The binder, a nanobody, covers a largely helical face of a DUF3717 domain-containing protein from Burkholderiaceae, where small and aromatic side chains lie among charged ones. All structures and binding changes here are computed, not measured.

Target: MPSDTYSISELEIAINYWRERFPSRGDELALCPEASALATLYASMIVHAQQTFSFQEQNGRVRAALDAAYEVLQR

Starting nanobody: QVQLQESGGGLVQPGGSLRLSCAASGFTSPPVEWRWYRQAPGEEREFVAFIIVRSGRTNYADSVKGRFTISRDNGKNTLYLQMNSLKPEDTAVYFCVAESFSRPESWGQGTQVTVSS

Computed backbone of the complex, before any changes:
């Protein structure tokens, strides 16, 4: 498995993976639950000027969304 | 309504073993991650382990690595914690936690583990 430390760029890639997998048809602003959980973390990182985060310190929704995306994308 | 019920706690001597179970019911969306936490008297709750349902990926607190194993029963909503080489410092109430995308963390009532000579 990759290291416990993820970059903000790796988070952006995972968000885009989920957005492409589940594009909105009836509400172009709606995000799927996976993308929504990751986007919440992304917003927090922007507000706090964070460039990296610890996988194990995140909530289970973030961990599950990252893990599934990178299972496909192969980190 | 999600309900989590822990079992398997008890009194055990140092060096002994216990296996905790957690039975879940009431999920409308399947959990994406399960965890164990523990809380000793007068202390904050401490992370013990998690397991991600889809991949089976696990993680452990440093204090329990190599001694504890988190697992789940495929096809059943049951979580386990195998605790080996128990120490007095493992004495705590152990809580089962489950999380899904549609629901906040659900917590069990806890089961007491006491490690004493």

Numbering runs sequentially along each chain, not by an antibody scheme. Substituted residues are always the binder's, and the reference is the best design so far.

## Round 1

Problem: In CDR2, Ile52 lies against target Phe55, Arg63, Ala64 and Asp67, while Arg54 pairs with target Glu71. What's the verdict on Ile52→Tyr + Arg54→Lys?

Solution: Much weaker predicted binding, with no reliable pose. Tyrosine may be too bulky for that enclosed spot.

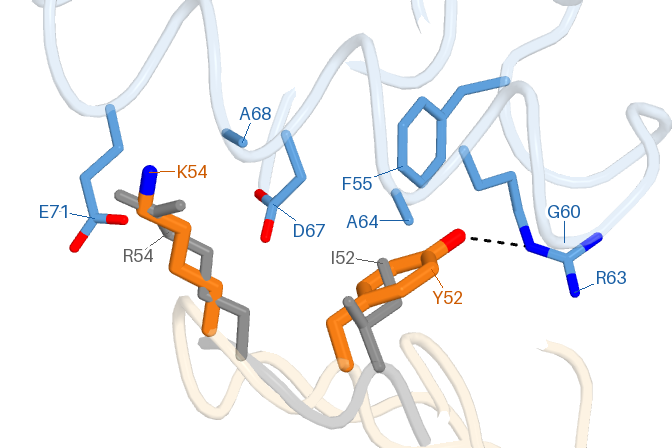
Ile52→Tyr + Arg54→Lys near target Phe55, Arg63 and Glu71, with old side chains gray, new ones orange and target residues blue. In every panel, a dashed line is a polar contact in that particular model; the text goes by what most predictions agree on, which may be fewer bonds.

## Round 2

Problem: Asn59 hydrogen-bonds to target Gln56. In CDR3, Ser100 grazes target Arg61, and Phe101 covers target Pro33, Glu34 and Arg61. Does Asn59→Phe + Ser100→Ile + Phe101→Ile strengthen binding?

Solution: No, predicted binding weakens. Ile101 keeps the same neighbours, but Phe59 cannot make the hydrogen bond, a plausible cost.

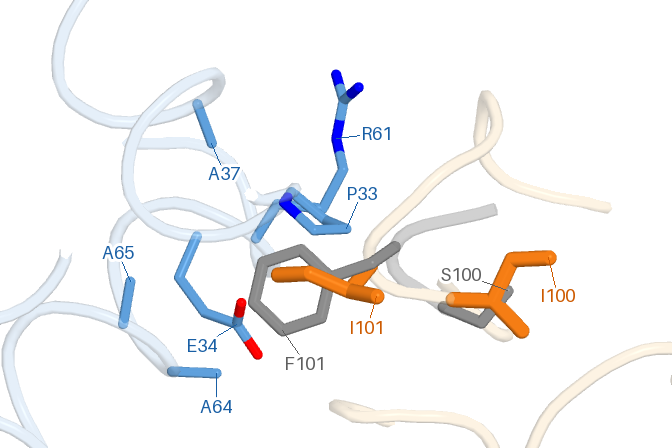
Phe101→Ile + Ser100→Ile near target Pro33, Glu34 and Arg61.

## Round 3

Problem: Ser55 hydrogen-bonds to target Asp67, and Arg57 forms a salt bridge with it. Could you say whether Ser55→Val + Arg57→Ile is favourable?

Solution: It is predicted to be very unfavourable, with no dependable pose. Two hydrocarbon side chains probably leave that carboxylate without partners.

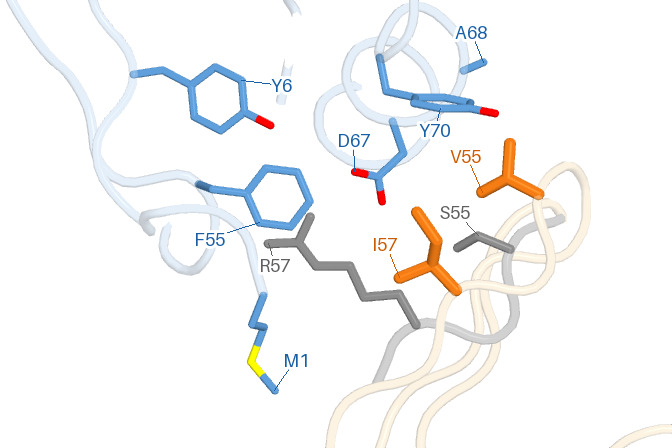
Arg57→Ile + Ser55→Val near target Phe55 and Asp67.

## Round 4

Problem: Arg35 in CDR1 sits near the like-charged target Arg63, and Phe101 covers target Pro33. Does Arg35→Tyr + Phe101→Gln reduce affinity?

Solution: Yes, predicted affinity falls sharply, and no clear pose emerges. Losing the ring at 101 may outweigh any relief from repulsion.

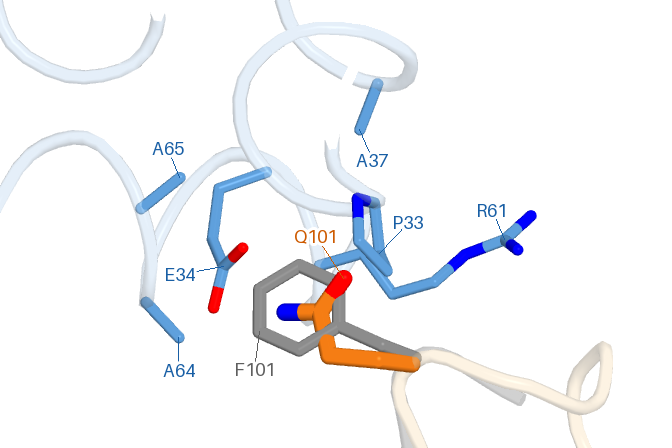
Phe101→Gln near target Pro33, Glu34 and Arg61.

## Round 5

Problem: In CDR1, Val32 touches target Ala64, and Glu33 pairs with target Arg63. What's the verdict on Val32→Leu + Glu33→Gln?

Solution: Far weaker predicted binding, with uncertain placement. Neutral glutamine cannot form a salt bridge, and leucine may crowd the helix.

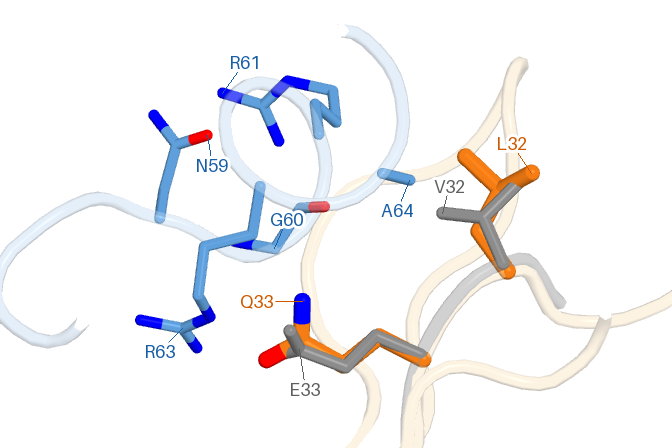
Val32→Leu + Glu33→Gln laid onto the earlier pose, near target Arg63 and Ala64.

## Round 6

Problem: Pro31 makes no steady contact, Ser55 bonds to target Asp67, and Phe101 covers target Pro33, Glu34 and Arg61. Does Pro31→Ile + Ser55→Thr + Phe101→Tyr strengthen binding?

Solution: Yes, predicted binding strengthens, and this becomes the reference. Thr55 keeps its bond and adds packing on target Asp67 and Glu71, while Tyr101 hydrogen-bonds to the backbone of target Ala65. Both may help by extending existing contacts; Ile31 makes no lasting one.

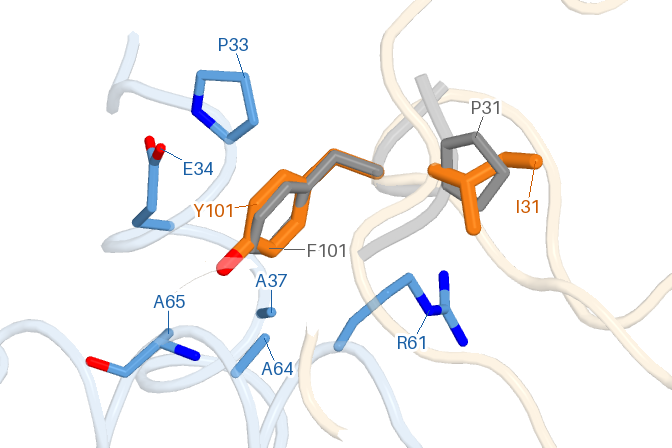
Phe101→Tyr + Pro31→Ile near target Pro33, Arg61 and Ala65.

## Round 7

Problem: Arg35 neighbours target Arg63, Arg57 touches target Phe55 and pairs with Asp67, and Ser100 grazes target Arg61. Is Arg35→Lys + Arg57→Ile + Ser100→Thr favourable?

Solution: No, it is predicted to be strongly unfavourable. Lys35 and Thr100 change little, but Ile57 loses the salt bridge and its packing, making it the likeliest cause.

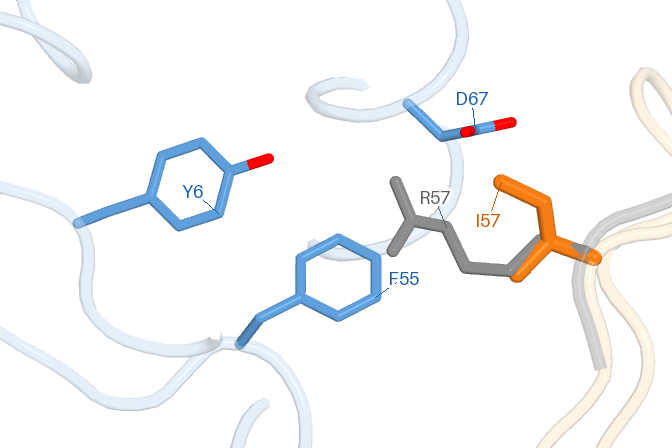
Arg57→Ile near target Tyr6, Phe55 and Asp67.

## Round 8

Problem: Thr55 touches target Asp67 and Glu71, Tyr101 bonds to target Ala65, and Pro104 rests on target Arg61. Does Thr55→Ser + Tyr101→Phe + Pro104→Leu reduce affinity?

Solution: Yes, predicted affinity decreases. Leu104 still meets target Arg61, but the Glu71 and Ala65 contacts vanish, suggesting that the methyl, the hydroxyl or both are useful.

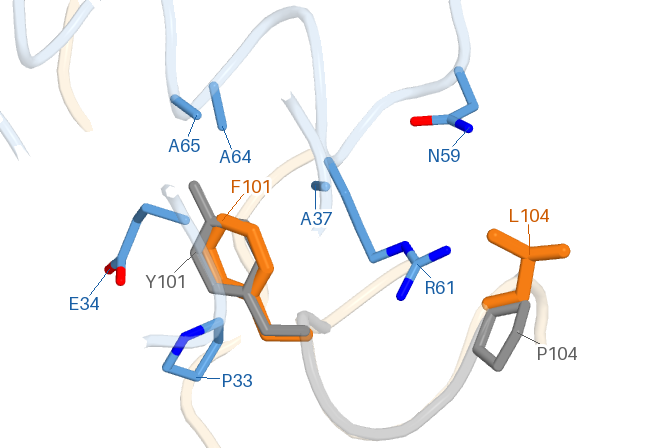
Tyr101→Phe + Pro104→Leu near target Arg61 and Ala65.

## Round 9

Problem: In CDR3, Glu99 pairs with target Arg61 and bonds to the backbone of target Gly60; Arg103 has no steady partner. What's the verdict on Glu99→Asp + Arg103→Asn?

Solution: Stronger predicted binding, giving a new reference. Asp99 keeps both interactions, and Tyr101's backbone partner switches from target Ala65 to Arg61. Contacts do not clearly explain the gain, though removing a positive charge near an arginine may help.

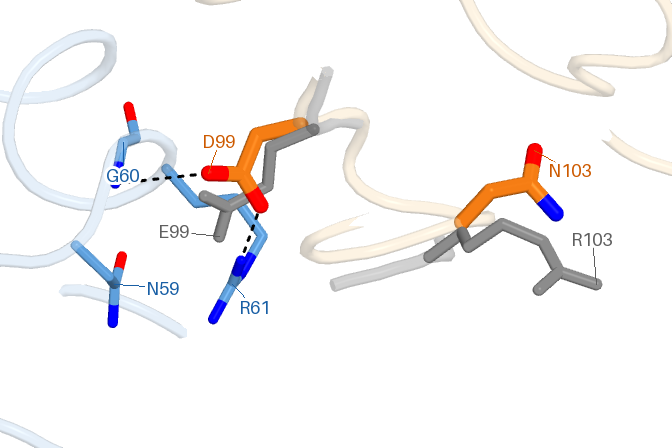
Glu99→Asp + Arg103→Asn near target Gly60 and Arg61.

## Round 10

Problem: Tyr101 and Pro104 both touch target Arg61. Does Tyr101→Phe + Pro104→Glu strengthen binding?

Solution: No, modelled binding weakens. Phe101 lacks the hydrogen bond, Glu104 hardly reaches the arginine, and Asp99 loses its salt bridge and backbone bond. The loop probably sits less well.

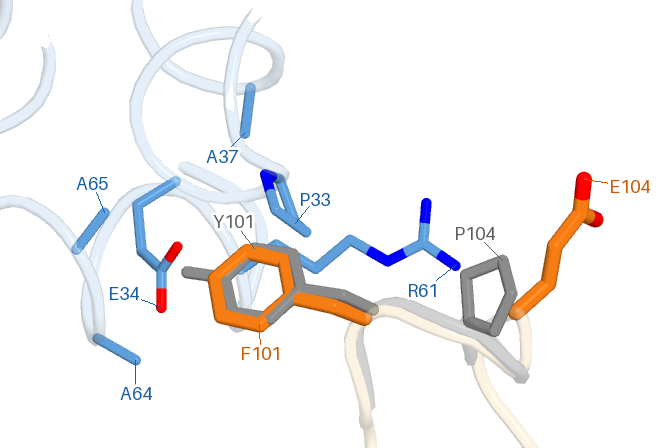
Tyr101→Phe + Pro104→Glu near target Pro33 and Arg61.

## Round 11

Problem: Asn59 bonds to target Gln56, and Tyr101 covers target Pro33, Glu34 and Arg61. Would you call Asn59→Leu + Tyr101→Gln favourable?

Solution: The prediction is very unfavourable. Leu59 only packs, and Gln101 bonds to target Glu34 and Arg61 but loses the ring's packing. With the salt bridges of Arg54 and Asp99 also gone, the new bonds apparently cannot compensate.

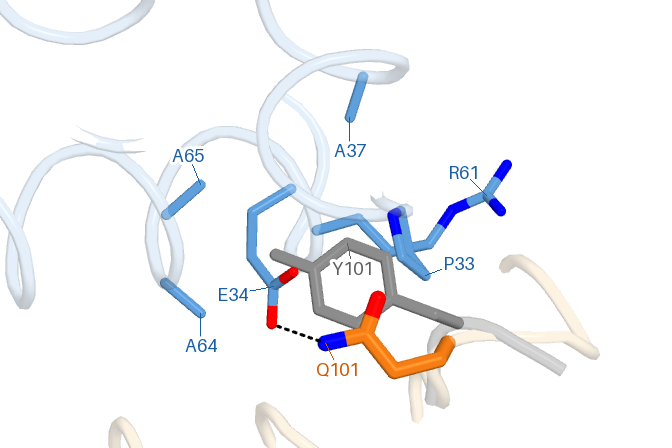
Tyr101→Gln near target Pro33, Glu34 and Arg61.

## Round 12

Problem: Thr55 and Arg57 hold target Asp67, while Tyr101 covers target Pro33. Does Thr55→Tyr + Arg57→Asn + Tyr101→Ala reduce affinity?

Solution: Yes, predicted affinity drops steeply, leaving no trustworthy pose. Removing both a charge and a ring likely undermines two anchors.

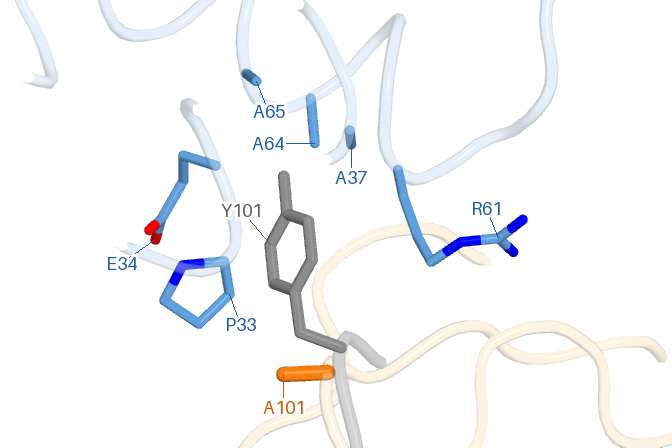
Tyr101→Ala laid onto the earlier pose, near target Pro33 and Arg61.

## Round 13

Problem: Arg54 pairs with target Glu71, Thr55 bonds to target Asp67, and Glu105 grazes target Arg61. What's the verdict on Arg54→Lys + Thr55→Arg + Glu105→Asp?

Solution: Stronger predicted binding, so all three carry forward. Arg55 pairs with target Asp67, bonds to its backbone and lies against target Tyr70, plausibly outweighing the salt bridge lost at 54. Asp105 stays peripheral. Lys54 is tolerated here, which points toward Tyr52 as round 1's trouble.

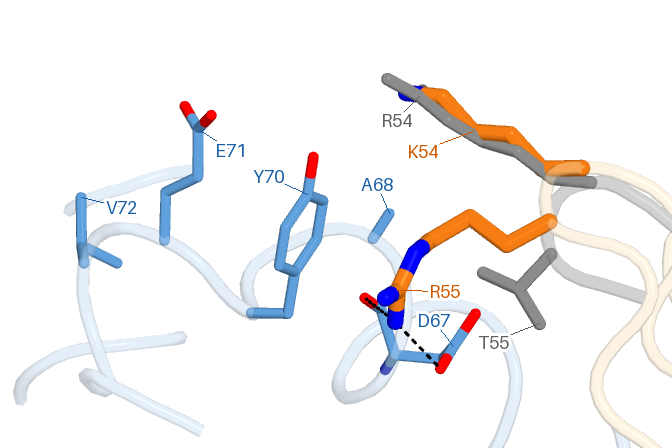
Thr55→Arg + Arg54→Lys near target Asp67, Tyr70 and Glu71.

## Round 14

Problem: Ile52 nestles between target Phe55 and Ala64, and Asp99 holds target Gly60 and Arg61. Does Ile52→Leu + Asp99→Gly strengthen binding?

Solution: No, predicted binding is far weaker, with no settled pose. Glycine removes the carboxylate, and leucine's different branching may fit poorly.

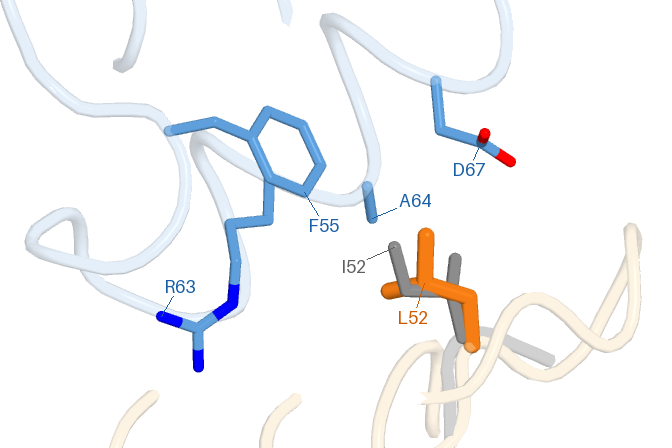
Ile52→Leu laid onto the earlier pose, near target Phe55 and Ala64.

## Round 15

Problem: Glu33 pairs with target Arg63, Arg35 sits close by, and Arg57 pairs with target Asp67. Is Glu33→Trp + Arg35→Gln + Arg57→His favourable?

Solution: No, it is computed to be highly unfavourable, and the pose is unresolved. Giving up two salt bridges is the probable reason.

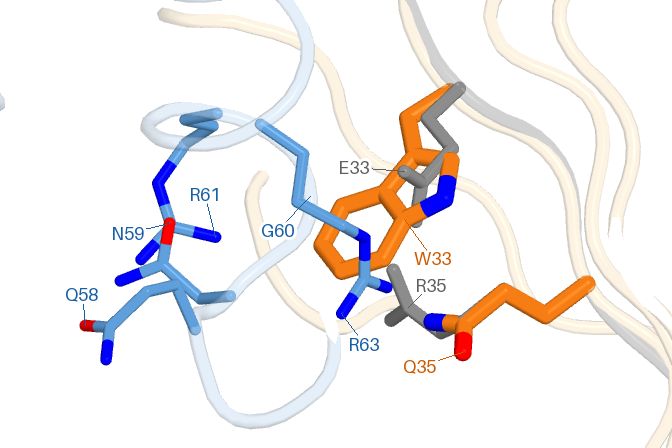
Glu33→Trp + Arg35→Gln laid onto the earlier pose, near target Gly60 and Arg63.

## Round 16

Problem: Phe50 touches target Phe55 and Arg63, Arg55 pairs with target Asp67, and Asp99 with target Arg61. Does Phe50→Asp + Arg55→Trp + Asp99→Glu reduce affinity?

Solution: Yes, predicted affinity falls greatly, with no credible pose. Glu99 made the same contacts earlier, so suspicion falls on the lost ring at 50 and lost charge at 55.

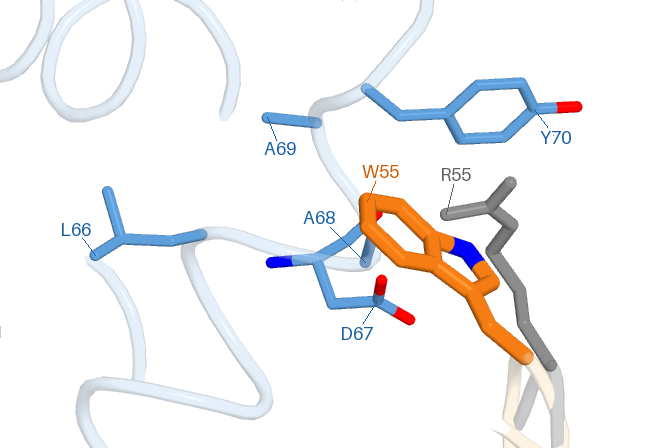
Arg55→Trp laid onto the earlier pose, near target Asp67 and Tyr70.

## Round 17

Problem: Arg57 pairs with target Asp67, and Pro104 rests on target Arg61. What's the verdict on Arg57→Tyr + Pro104→Gln?

Solution: Weaker predicted binding. Tyr57 touches target Met1 and Phe55, and Gln104 hydrogen-bonds to target Arg61. These gains seem not to repay the missing salt bridge and Asp99's lost packing.

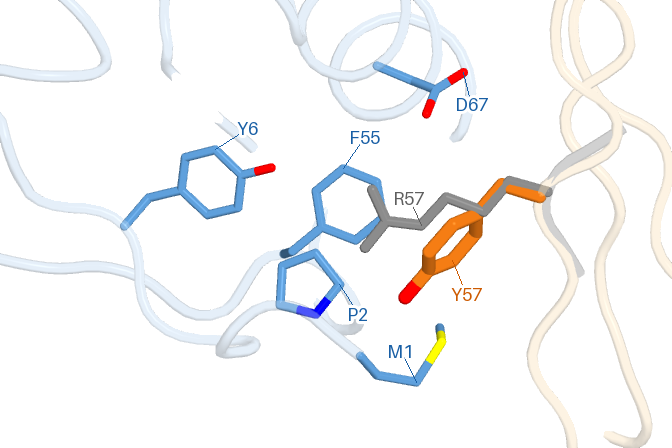
Arg57→Tyr near target Met1, Phe55 and Asp67.

## Round 18

Problem: Arg55 engages target Asp67 and Tyr70, and Tyr101 covers target Pro33, Glu34 and Arg61. Does Arg55→Ser + Tyr101→His strengthen binding?

Solution: No, predicted binding weakens. Ser55 bonds to target Asp67 but gives up the salt bridge and Tyr70. His101 loses target Glu34 and the backbone bond. Both are probably too short.

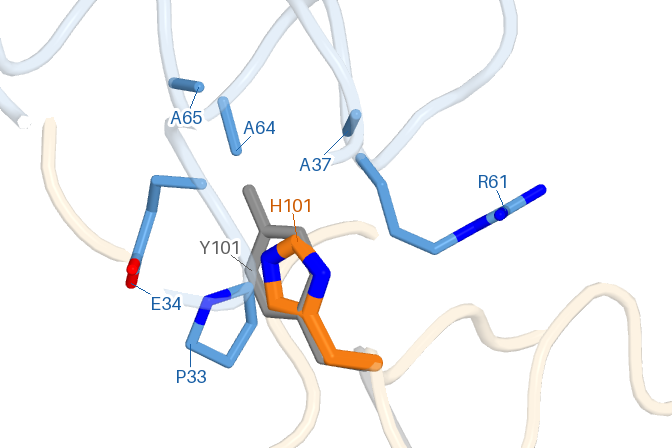
Tyr101→His near target Pro33, Glu34 and Arg61.

## What the target wants

The best design comes from round 13 and is predicted to bind far better than the start, in a confidently modelled pose. It carries Pro31→Ile + Arg54→Lys + Ser55→Arg + Glu99→Asp + Phe101→Tyr + Arg103→Asn + Glu105→Asp.

Final sequence: QVQLQESGGGLVQPGGSLRLSCAASGFTSPIVEWRWYRQAPGEEREFVAFIIVKRGRTNYADSVKGRFTISRDNGKNTLYLQMNSLKPEDTAVYFCVADSYSNPDSWGQGTQVTVSS

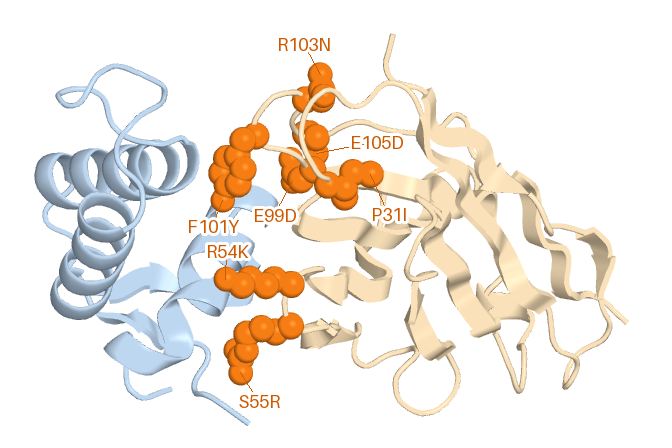
The final complex, with the target pale blue, the binder pale orange and side chains differing from the start as orange spheres.

Since substitutions always come in groups, each position's role is inferred. The predictions favour matched charges: binder Arg55 and Arg57 for target Asp67, binder Glu33 for target Arg63, and binder Asp99 for target Arg61. They favour hydrophobic Phe50 and Ile52 against target Phe55, compact Val32 against target Ala64, and polar Asn59 for target Gln56. At binder position 101 they prefer tyrosine, which both packs and hydrogen-bonds, with Pro104 also resting on target Arg61.

They argue against neutralizing those four charges, reshaping Ile52, making position 59 hydrophobic, or replacing the ring at 101 with a small or flexible side chain.